Side-chain swaps in a minibinder against 6-phosphogluconolactonase

The surface that the binder covers on Marinobacterium 6-phosphogluconolactonase is a patchwork of helices and loops, with leucine, alanine and proline lying among charged side chains. All structures and binding outcomes described here are computed predictions, not experimental measurements.

Target sequence: MNKLELHTELNQAIELKQFDQREALEAALCTRIGERLAESLERRGEAALVVSGGRTPAALFERLSRLPLAWSNVTVTLADERWVDEQHQDSNARTVRTHLLQNHAAQARFLPLVNEADTPHEGQAITEHALTQLPRVIDVVVLGMGEDGHTASFFPHAPELAQALDPKPASDCVAVTPPAAPWHRITLTLPRLLASREIIVHLCGESKLPVLQQALAVGPIAQMPIRAVLRQKKTPVAIYWAP

Starting binder sequence: SEAAEIFRRYLEEEMEEYGASLVYAEMKWFAASQGFDDIDDLLDDDNDELLYKFLENLGFASLDEIDFDDLTEEEKAEILEIFRDFIREELEER

A model of the two together, with the target as the first chain:
């Protein structure tokens, strides 16, 4: 169980951290993210954080919210989003506003990915323009991983997958129609996420270990799109896992 | 050779399910990871070892009918040429 085979010739040199409890993971990750953001705030006067939604990061977000950083100089946005109103239970923006954008972090600038267009295809150009407000280099990207090996909205066999992962992208974001998951999506492209100092994959639960082991092994990226993050050599990747 | 014919049949059968466009995309992603700007550069005869590694990473080495570790250099060259021809055809259609 403790021993994942990293396949270091296939994947980058991934920093893997396993914890006995979710609270220990959340504390360690909060410290790491806080240090990265504080360093950028000191050096450059601004910082950028890209996160994912779901239930996994909620407690981490609450811990981050209490960090005494200069949050008014931090820009926060999403790696991906369901094309739903922010009041919808499936909105990633709702999760971020509820759990992260409180306490000290209430001062952070949040860039939503959804706009007033009816679909992410119609809204993509508006989102692309809004993303020009995100600093050129993201300090930390926090991603999850689905049971199917998706991350962000890079879904196995989605029609837009090749476009979203294309190393020479036409845009910083792409509308995606998941084959089996609900809602149309808007996602930052892989190259946009790789314009970052660090990518963290935040995982919880025993069921994620077999999925992660499969993702680290040989096989096509299209079958488990998180492989594109694990195999690239541009941006360091750390994996944080707790039961 | 026998290995080359097995590989050709497998490639034809898998392309119906997996799709030529996706193999092309996988190759673009691999080429970028190796520092190439264009997959044409990876298809160059000087890059046999990298191209062979791409095929292993894609999972073709898991085929029961072919033990990629046991292939002769000539068998490897035949397999790579079949694959190059397939990809060059796909590039022309694009």
């Amino acid at each position: 169980m403790n021993k994942l085979e990293l396949h270091t010739e296939l994947n980058q040199a991934i920093e893997l951290k396993q914890f006995d409890q979710r609270e220990a993971l959340e504390a360690a990750l909060c410290t790491r993210i806080g240090e990265r953001l504080a360093e950028s705030l000191e050096r450059r006067g601004e910082a950028a954080l890209v996160v994912s939604g779901g239930r996994t990061p909620a407690a981490l977000f609450e811990r981050l919210s209490r960090l005494p950083l200069a949050w008014s100089n931090v820009t926060v946005t999403l790696a991906d989003e369901r094309w739903v109103d922010e009041q919808h239970q499936d909105s990633n923006a709702r999760t971020v506003r509820t759990h992260l954008l409180q306490n000290h972090a209430a001062q952070a600038r949040f860039l939503p990915l959804v706009n007033e267009a009816d679909t992410p295809h119609e809204g993509q150009a508006i989102t692309e323009h809004a993303l020009t407000q995100l600093p050129r280099v993201i300090d930390v990207v926090v991603l999850g991983m689905g049971e199917d090996g998706h991350t962000a909205s890079f879904f196995p066999h989605a029609p837009e997958l090749a476009q979203a992962l294309d190393p020479k992208p036409a845009s910083d974001c792409v509308a995606v129609t998941p084959p089996a998951a609900p809602w149309h999506r808007i996602t930052l492209t892989l190259p946009r996420l790789l314009a970052s100092r660090e990518i963290i994959v935040h995982l919880c639960g025993e069921s994620k270990l077999p999925v992660l082991q499969q993702a680290l092994a040989v096989g096509p990226i299209a079958q488990m799109p998180i492989r594109a993050v694990l195999r690239q050599k541009k941006t360091p990747v750390a994996i944080y896992w707790a039961p | 050779s026998e290995a080359a014919e097995i590989f050709r049949r497998y490639l034809e059968e898998e392309m119906e399910e997996y799709g030529a466009s996706l193999v092309y995309a996988e190759m673009k992603w691999f080429a970028a990871s190796q520092g190439f700007d264009d997959i044409d550069d990876l298809l160059d005869d000087d890059n046999d070892e990298l191209l062979y590694k791409f095929l292993e990473n894609l999972g073709f080495a898991s085929l029961d009918e072919i033990d990629f570790d046991d292939l002769t250099e000539e068998e490897k060259a035949e397999i790579l040429e079949i694959f190059r021809d397939f990809i060059r055809e796909e590039l022309e259609e694009r």

The 94-residue binder initially lays its helix 2 across target residues A162 to P167 and P220 to A222, while helix 4 reaches target E9, L10, G219 and P220. Each design makes one or more swaps in the parent, the best binder so far, and is compared with it.

The predicted effect of W29Y with N57Y is a large reduction in binding. In the parent, W29 in helix 2 rests on target A162, L165 and I221, while N57 in helix 4 touches target L10 and shares a backbone hydrogen bond with G219. The variant has no reliable placement, and neither tyrosine can be blamed alone.

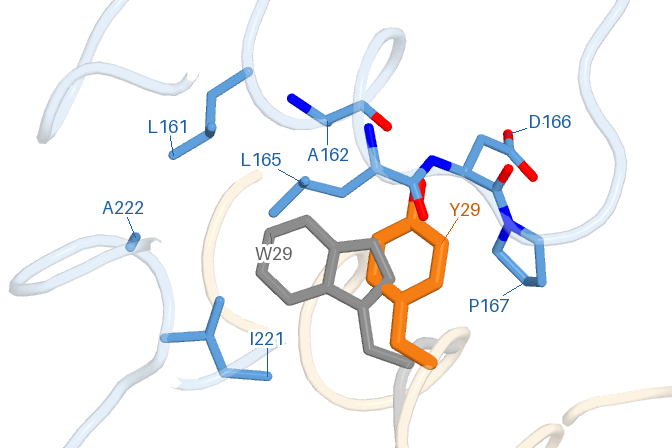
W29Y overlaid on the parent's pose near target A162, L165 and I221, with the old side chain gray, the new one orange and target residues blue. The close-ups each come from a single predicted structure, whose polar contacts are dashed; only those that persist from model to model count as bonds in the text.

The L58Y variant's affinity is estimated to be lower than the parent's. L58 in helix 4 lies against target P220, a natural nonpolar pairing. Tyrosine may be too broad and rigid here, although its contacts remain uncertain.

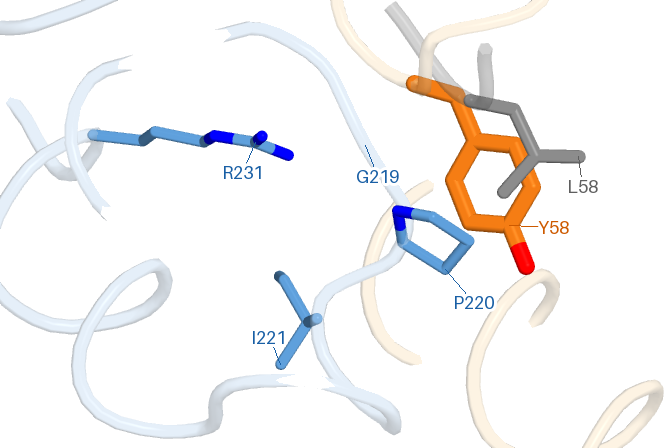
L58Y beside target G219, P220 and I221.

For E26Y with K28F, the model expects binding to fall sharply. In helix 2, E26 lies on target P220 and I221 and hydrogen-bonds to the backbone of I221 and A222, while K28 forms a salt bridge with target D166. No dependable pose emerges, perhaps because the rings cannot replace these charged groups.

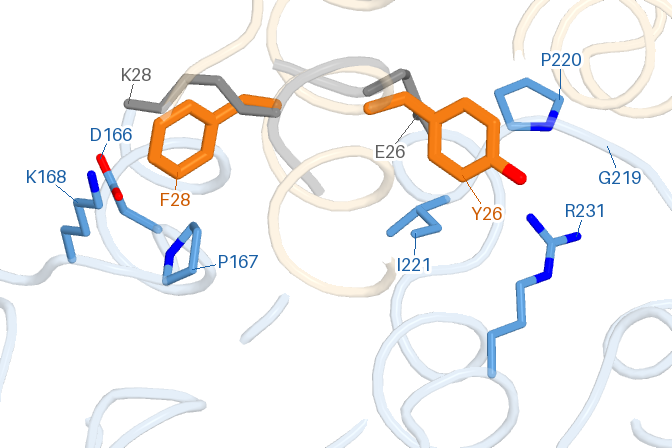
E26Y and K28F on the parent's pose, near target D166, P220 and I221.

A61I is evaluated next, and the predicted result is unfavorable. A61 sits in a binder loop without steady target contact, and the variant's placement is uncertain, so the contacts offer no explanation.

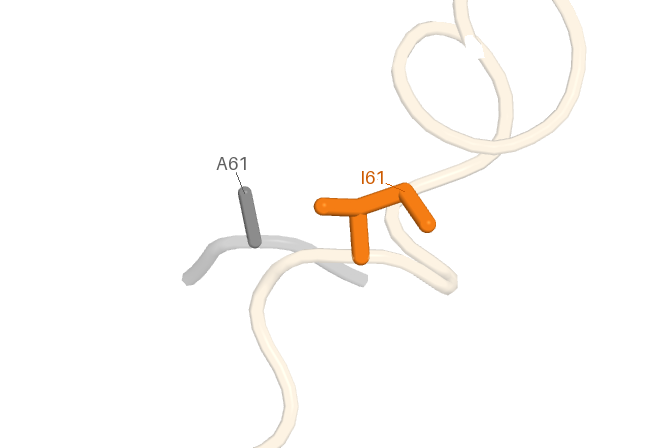
A61I, with no target residue near enough to draw.

Following E26F, the modelled complex shows severely impaired binding. No clear pose is found, and this single swap shows that changing E26 is enough to cause such a loss. Phenylalanine cannot accept hydrogen bonds from the target backbone as a carboxylate does.

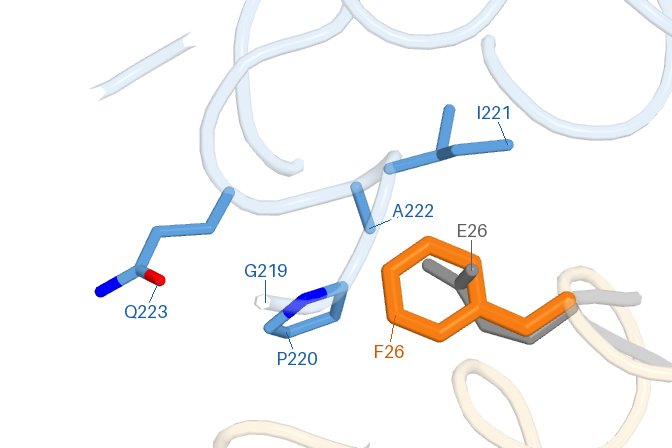
E26F on the parent's pose, beside target P220, I221 and A222.

Together, E26D and W29Y have a strongly negative predicted effect on binding. Aspartate keeps the charge but may be too short to reach the backbone of target I221, while tyrosine offers less ring surface than tryptophan. With two swaps and no settled pose, either could be responsible.

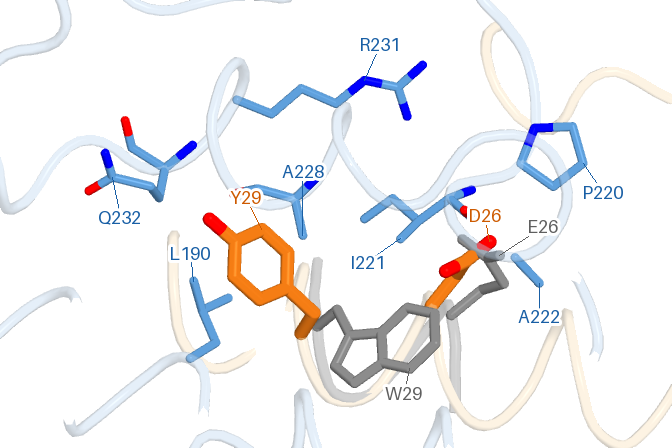
E26D and W29Y on the parent's pose, near target L190, I221 and R231.

The A25I variant's affinity is estimated to be higher than the parent's. In helix 2, alanine only grazes target A162, whereas isoleucine packs against A162, L165 and D166, apparently filling spare room with nonpolar surface. Binder L22 also gains target L161 and A162, and E26 gains a salt bridge to target R231. These seem to outweigh the loss of E26's bond to target A222 and of the contacts of binder W29 and A32 with target I221 and P167, respectively. This design becomes the parent.

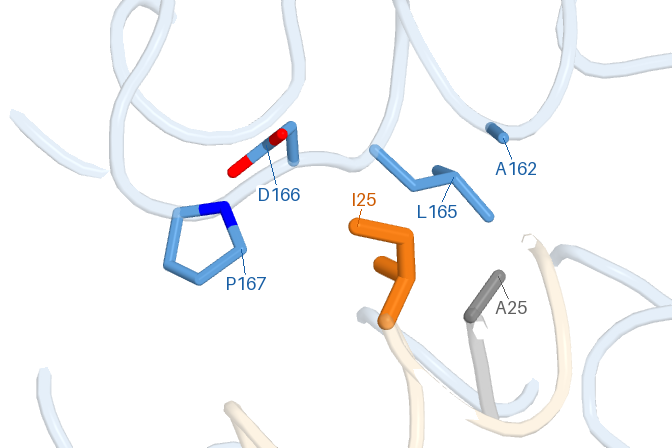
A25I against target A162, L165 and D166.

For S33N with L58M, the model expects binding to rise. S33 in helix 2 has no lasting contact, but the longer asparagine reaches target K233 and hydrogen-bonds to its backbone. Flexible, nonpolar M58 keeps leucine's contact with target P220. The new bond is a plausible cause, though neither swap is isolated. Both are carried forward.

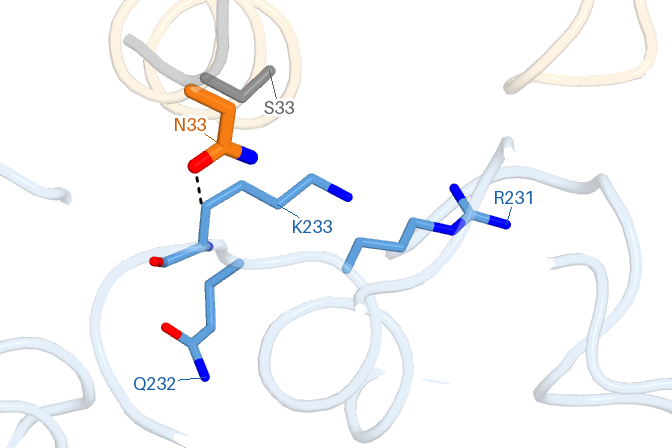
S33N beside target R231, Q232 and K233.

When M58Y and G59S are evaluated together, the prediction is unfavorable. Y58 gives up target P220 for L10, while S59, in the adjoining loop, makes only glancing contact, much as glycine does. Binder W29 gains target Q232. Together with L58Y, this suggests that tyrosine fits poorly against the proline.

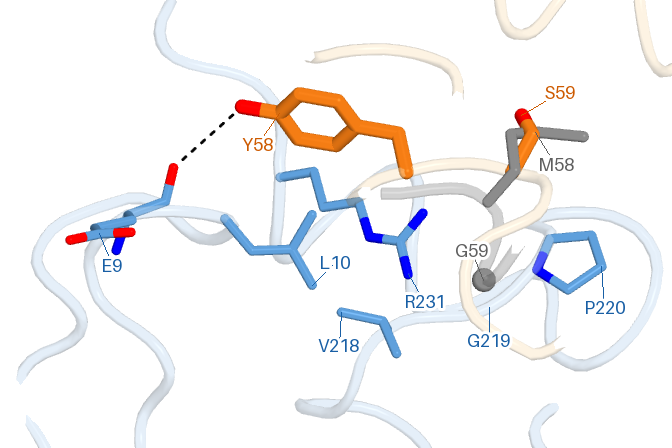
M58Y and G59S near target L10, G219 and P220.

Following L22A and I25D, the modelled complex shows impaired binding. A22 in helix 2 loses leucine's hold on target L161, A162 and A222, and D25 merely brushes A162. The binder shifts, and its E17 and Y18 leave target H157 and A222, respectively. Lost nonpolar packing is a likely cause, perhaps compounded by placing an acid near target D166.

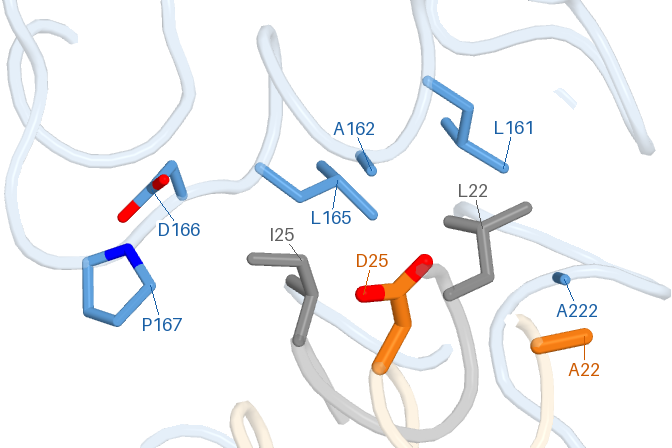
L22A and I25D near target L161, A162, L165 and D166.

The predicted effect of E26F on the current parent is a large reduction in binding. E26 now combines its backbone bond to target I221 with the R231 salt bridge. Phenylalanine can make neither, and the variant again lacks a credible pose.

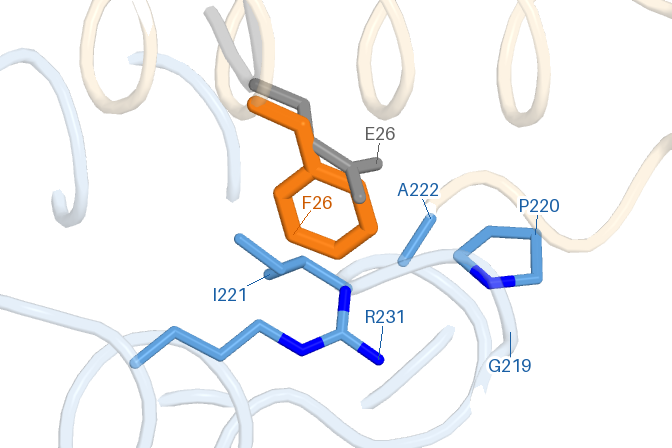
E26F on the parent's pose, beside target I221 and R231.

With Y18V and I25Y, affinity is estimated to be far below the parent's. Y18 in helix 1 covers target H157, A222 and Q223, a span that valine scarcely reaches. Y25 keeps target A162 and D166 but loses L165, and binder E17 leaves target H157. Both swaps appear to spoil the fit, in unknown proportions.

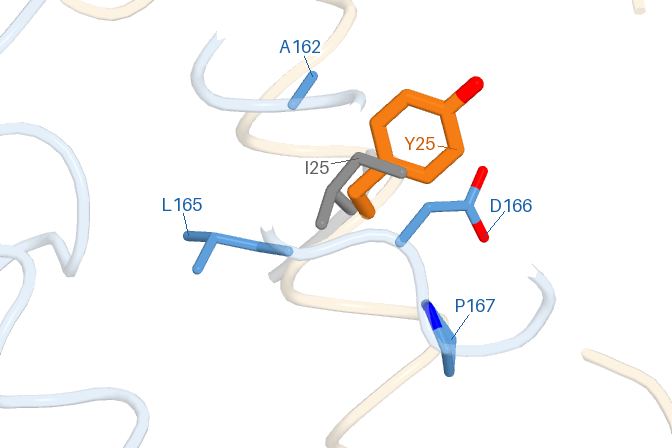
I25Y beside target A162, L165 and D166.

For E14A with K28A, the model expects binding to rise. E14 in helix 1 only skims target P220 and Q223, so alanine sacrifices little. A28 keeps the contact with target P167 but loses the salt bridge to D166, which pairs with binder R94 instead. Binder Y18 also gains target P220. These adjustments, perhaps helped by alanine's preference for helices, may explain the gain. Both swaps enter the parent.

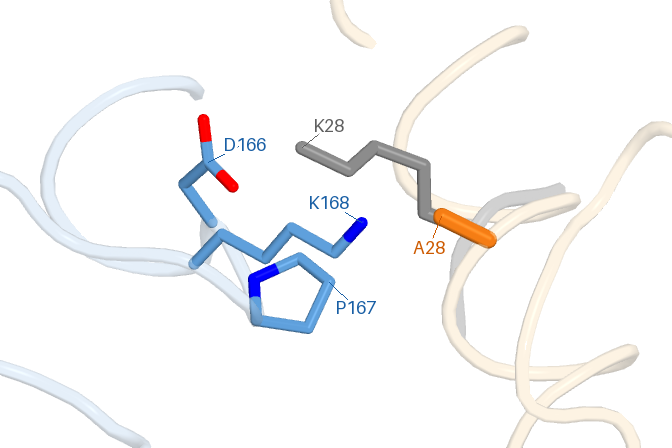
K28A beside target D166, P167 and K168.

Evaluation of E26W with W29F gives a strongly unfavorable prediction. The parent's W29 now hydrogen-bonds to the backbone of target L165 and nestles against P167, L190, P191 and L194. Phenylalanine lacks the indole's hydrogen-bond donor, and W26 lacks the carboxylate. Either loss could underlie the absence of a well-defined pose.

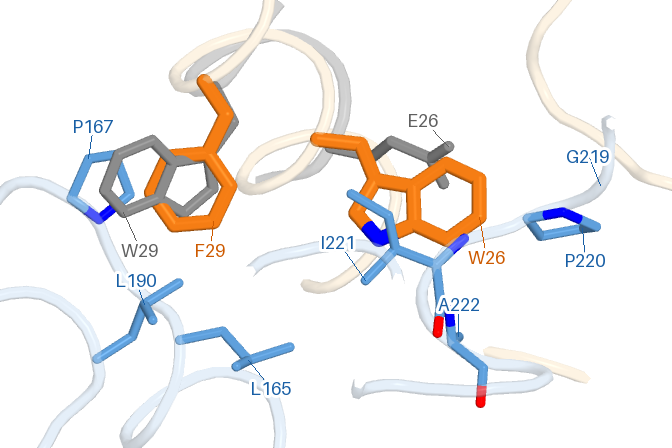
E26W and W29F on the parent's pose, near target L165, L190 and I221.

Following E26M and G59S, the modelled complex shows greatly impaired binding. Methionine has roughly glutamate's reach but no charge for target R231, and serine replaces a glycine that just brushes target G219. The pose is unresolved, but the loss echoes the other swaps at binder position 26.

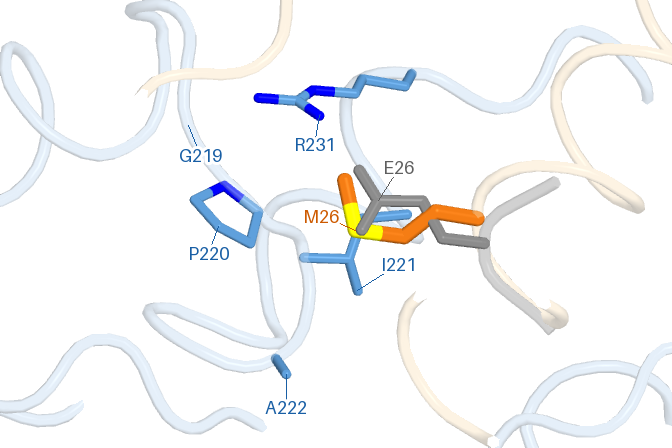
E26M on the parent's pose, near target P220, I221 and R231.

The predicted effect of L22M with E26A is a steep drop in binding. M22 keeps leucine's target partners, whereas A26 loses the backbone bond and salt bridge and hardly reaches target I221. Binder M58 also leaves target P220. Since even a small residue fares badly here, the missing glutamate seems a better general explanation than crowding.

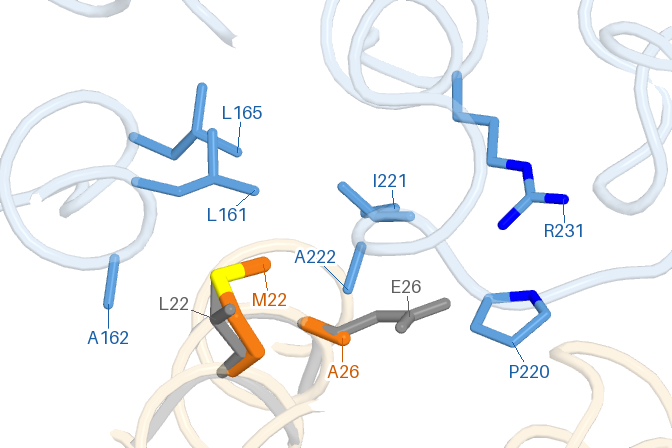
L22M and E26A near target L161, A162, I221 and R231.

The affinity of the L22Q and N33F variant is estimated to be lower than the parent's. Q22 keeps its neighbors and adds a backbone bond to target A162, but brings an amide into nonpolar surroundings. F33 rests on target R231 and Q232, forfeiting asparagine's bonds to the backbone of R231 and K233. Either mismatch may contribute.

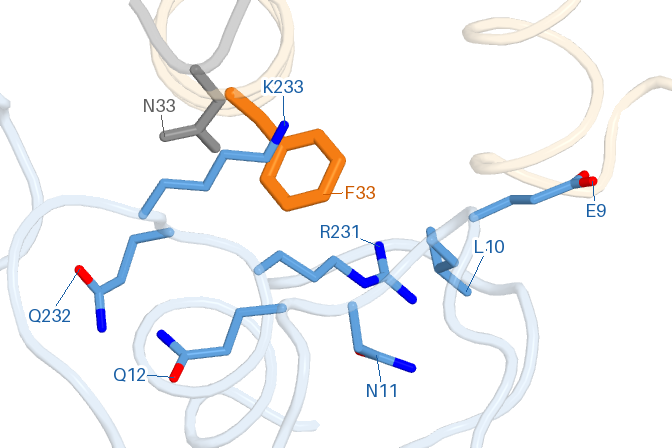
N33F beside target R231, Q232 and K233.

For Y18N, the model expects binding to fall. Tyrosine spreads over target H157, P220, A222 and Q223, while asparagine retains only A222. This isolated swap suggests that the site rewards a broad side chain.

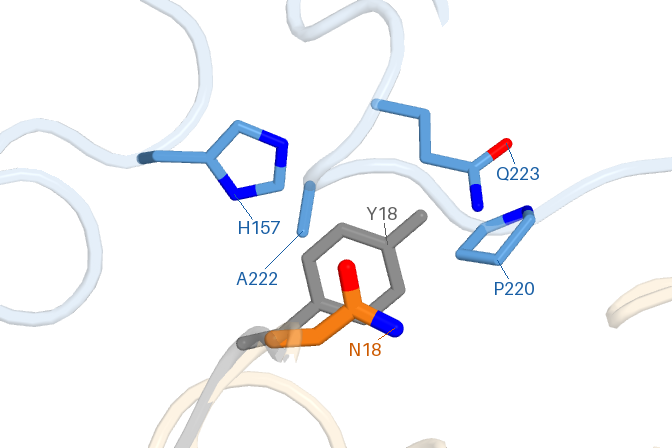
Y18N near target H157, P220, A222 and Q223.

The best design overall carries E14A, A25I, K28A, S33N and L58M. It has a confidently modelled interface and is predicted to bind far better than the starting binder.

Final binder sequence: SEAAEIFRRYLEEAMEEYGASLVYIEMAWFAANQGFDDIDDLLDDDNDELLYKFLENMGFASLDEIDFDDLTEEEKAEILEIFRDFIREELEER

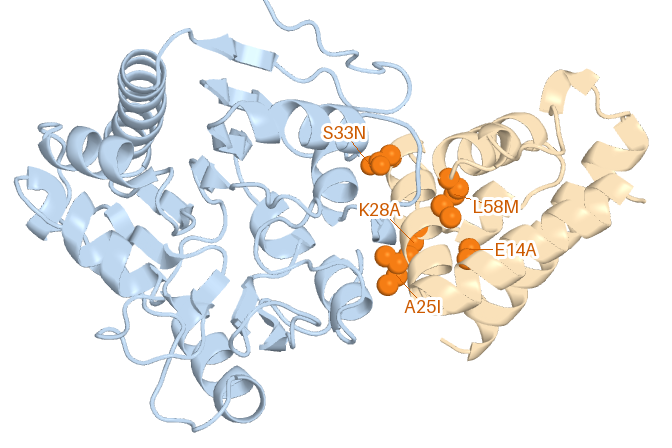
The final complex, with the target pale blue, the binder pale orange and side chains that differ from the start as orange spheres.

Above all, the predictions favor glutamate at binder position 26, bonded to the backbone of target I221 and paired with R231. Every design that replaces it fares far worse. Around it they favor a broad ring at 18 over target H157 and A222, and aliphatic side chains at 22 and 25 against target L161, A162 and L165. Tryptophan at 29, asparagine at 33 and methionine or leucine at 58 appear to suit the target's L190 patch, K233 backbone and P220, respectively, though much of that evidence comes from paired swaps. Alanine serves at 14 and 28. The predictions argue against shrinking 18, placing tyrosine at 58 or isoleucine at 61, and, more tentatively, putting an acid or a ring at 25 or removing the hydrogen-bonding groups at 29 and 33.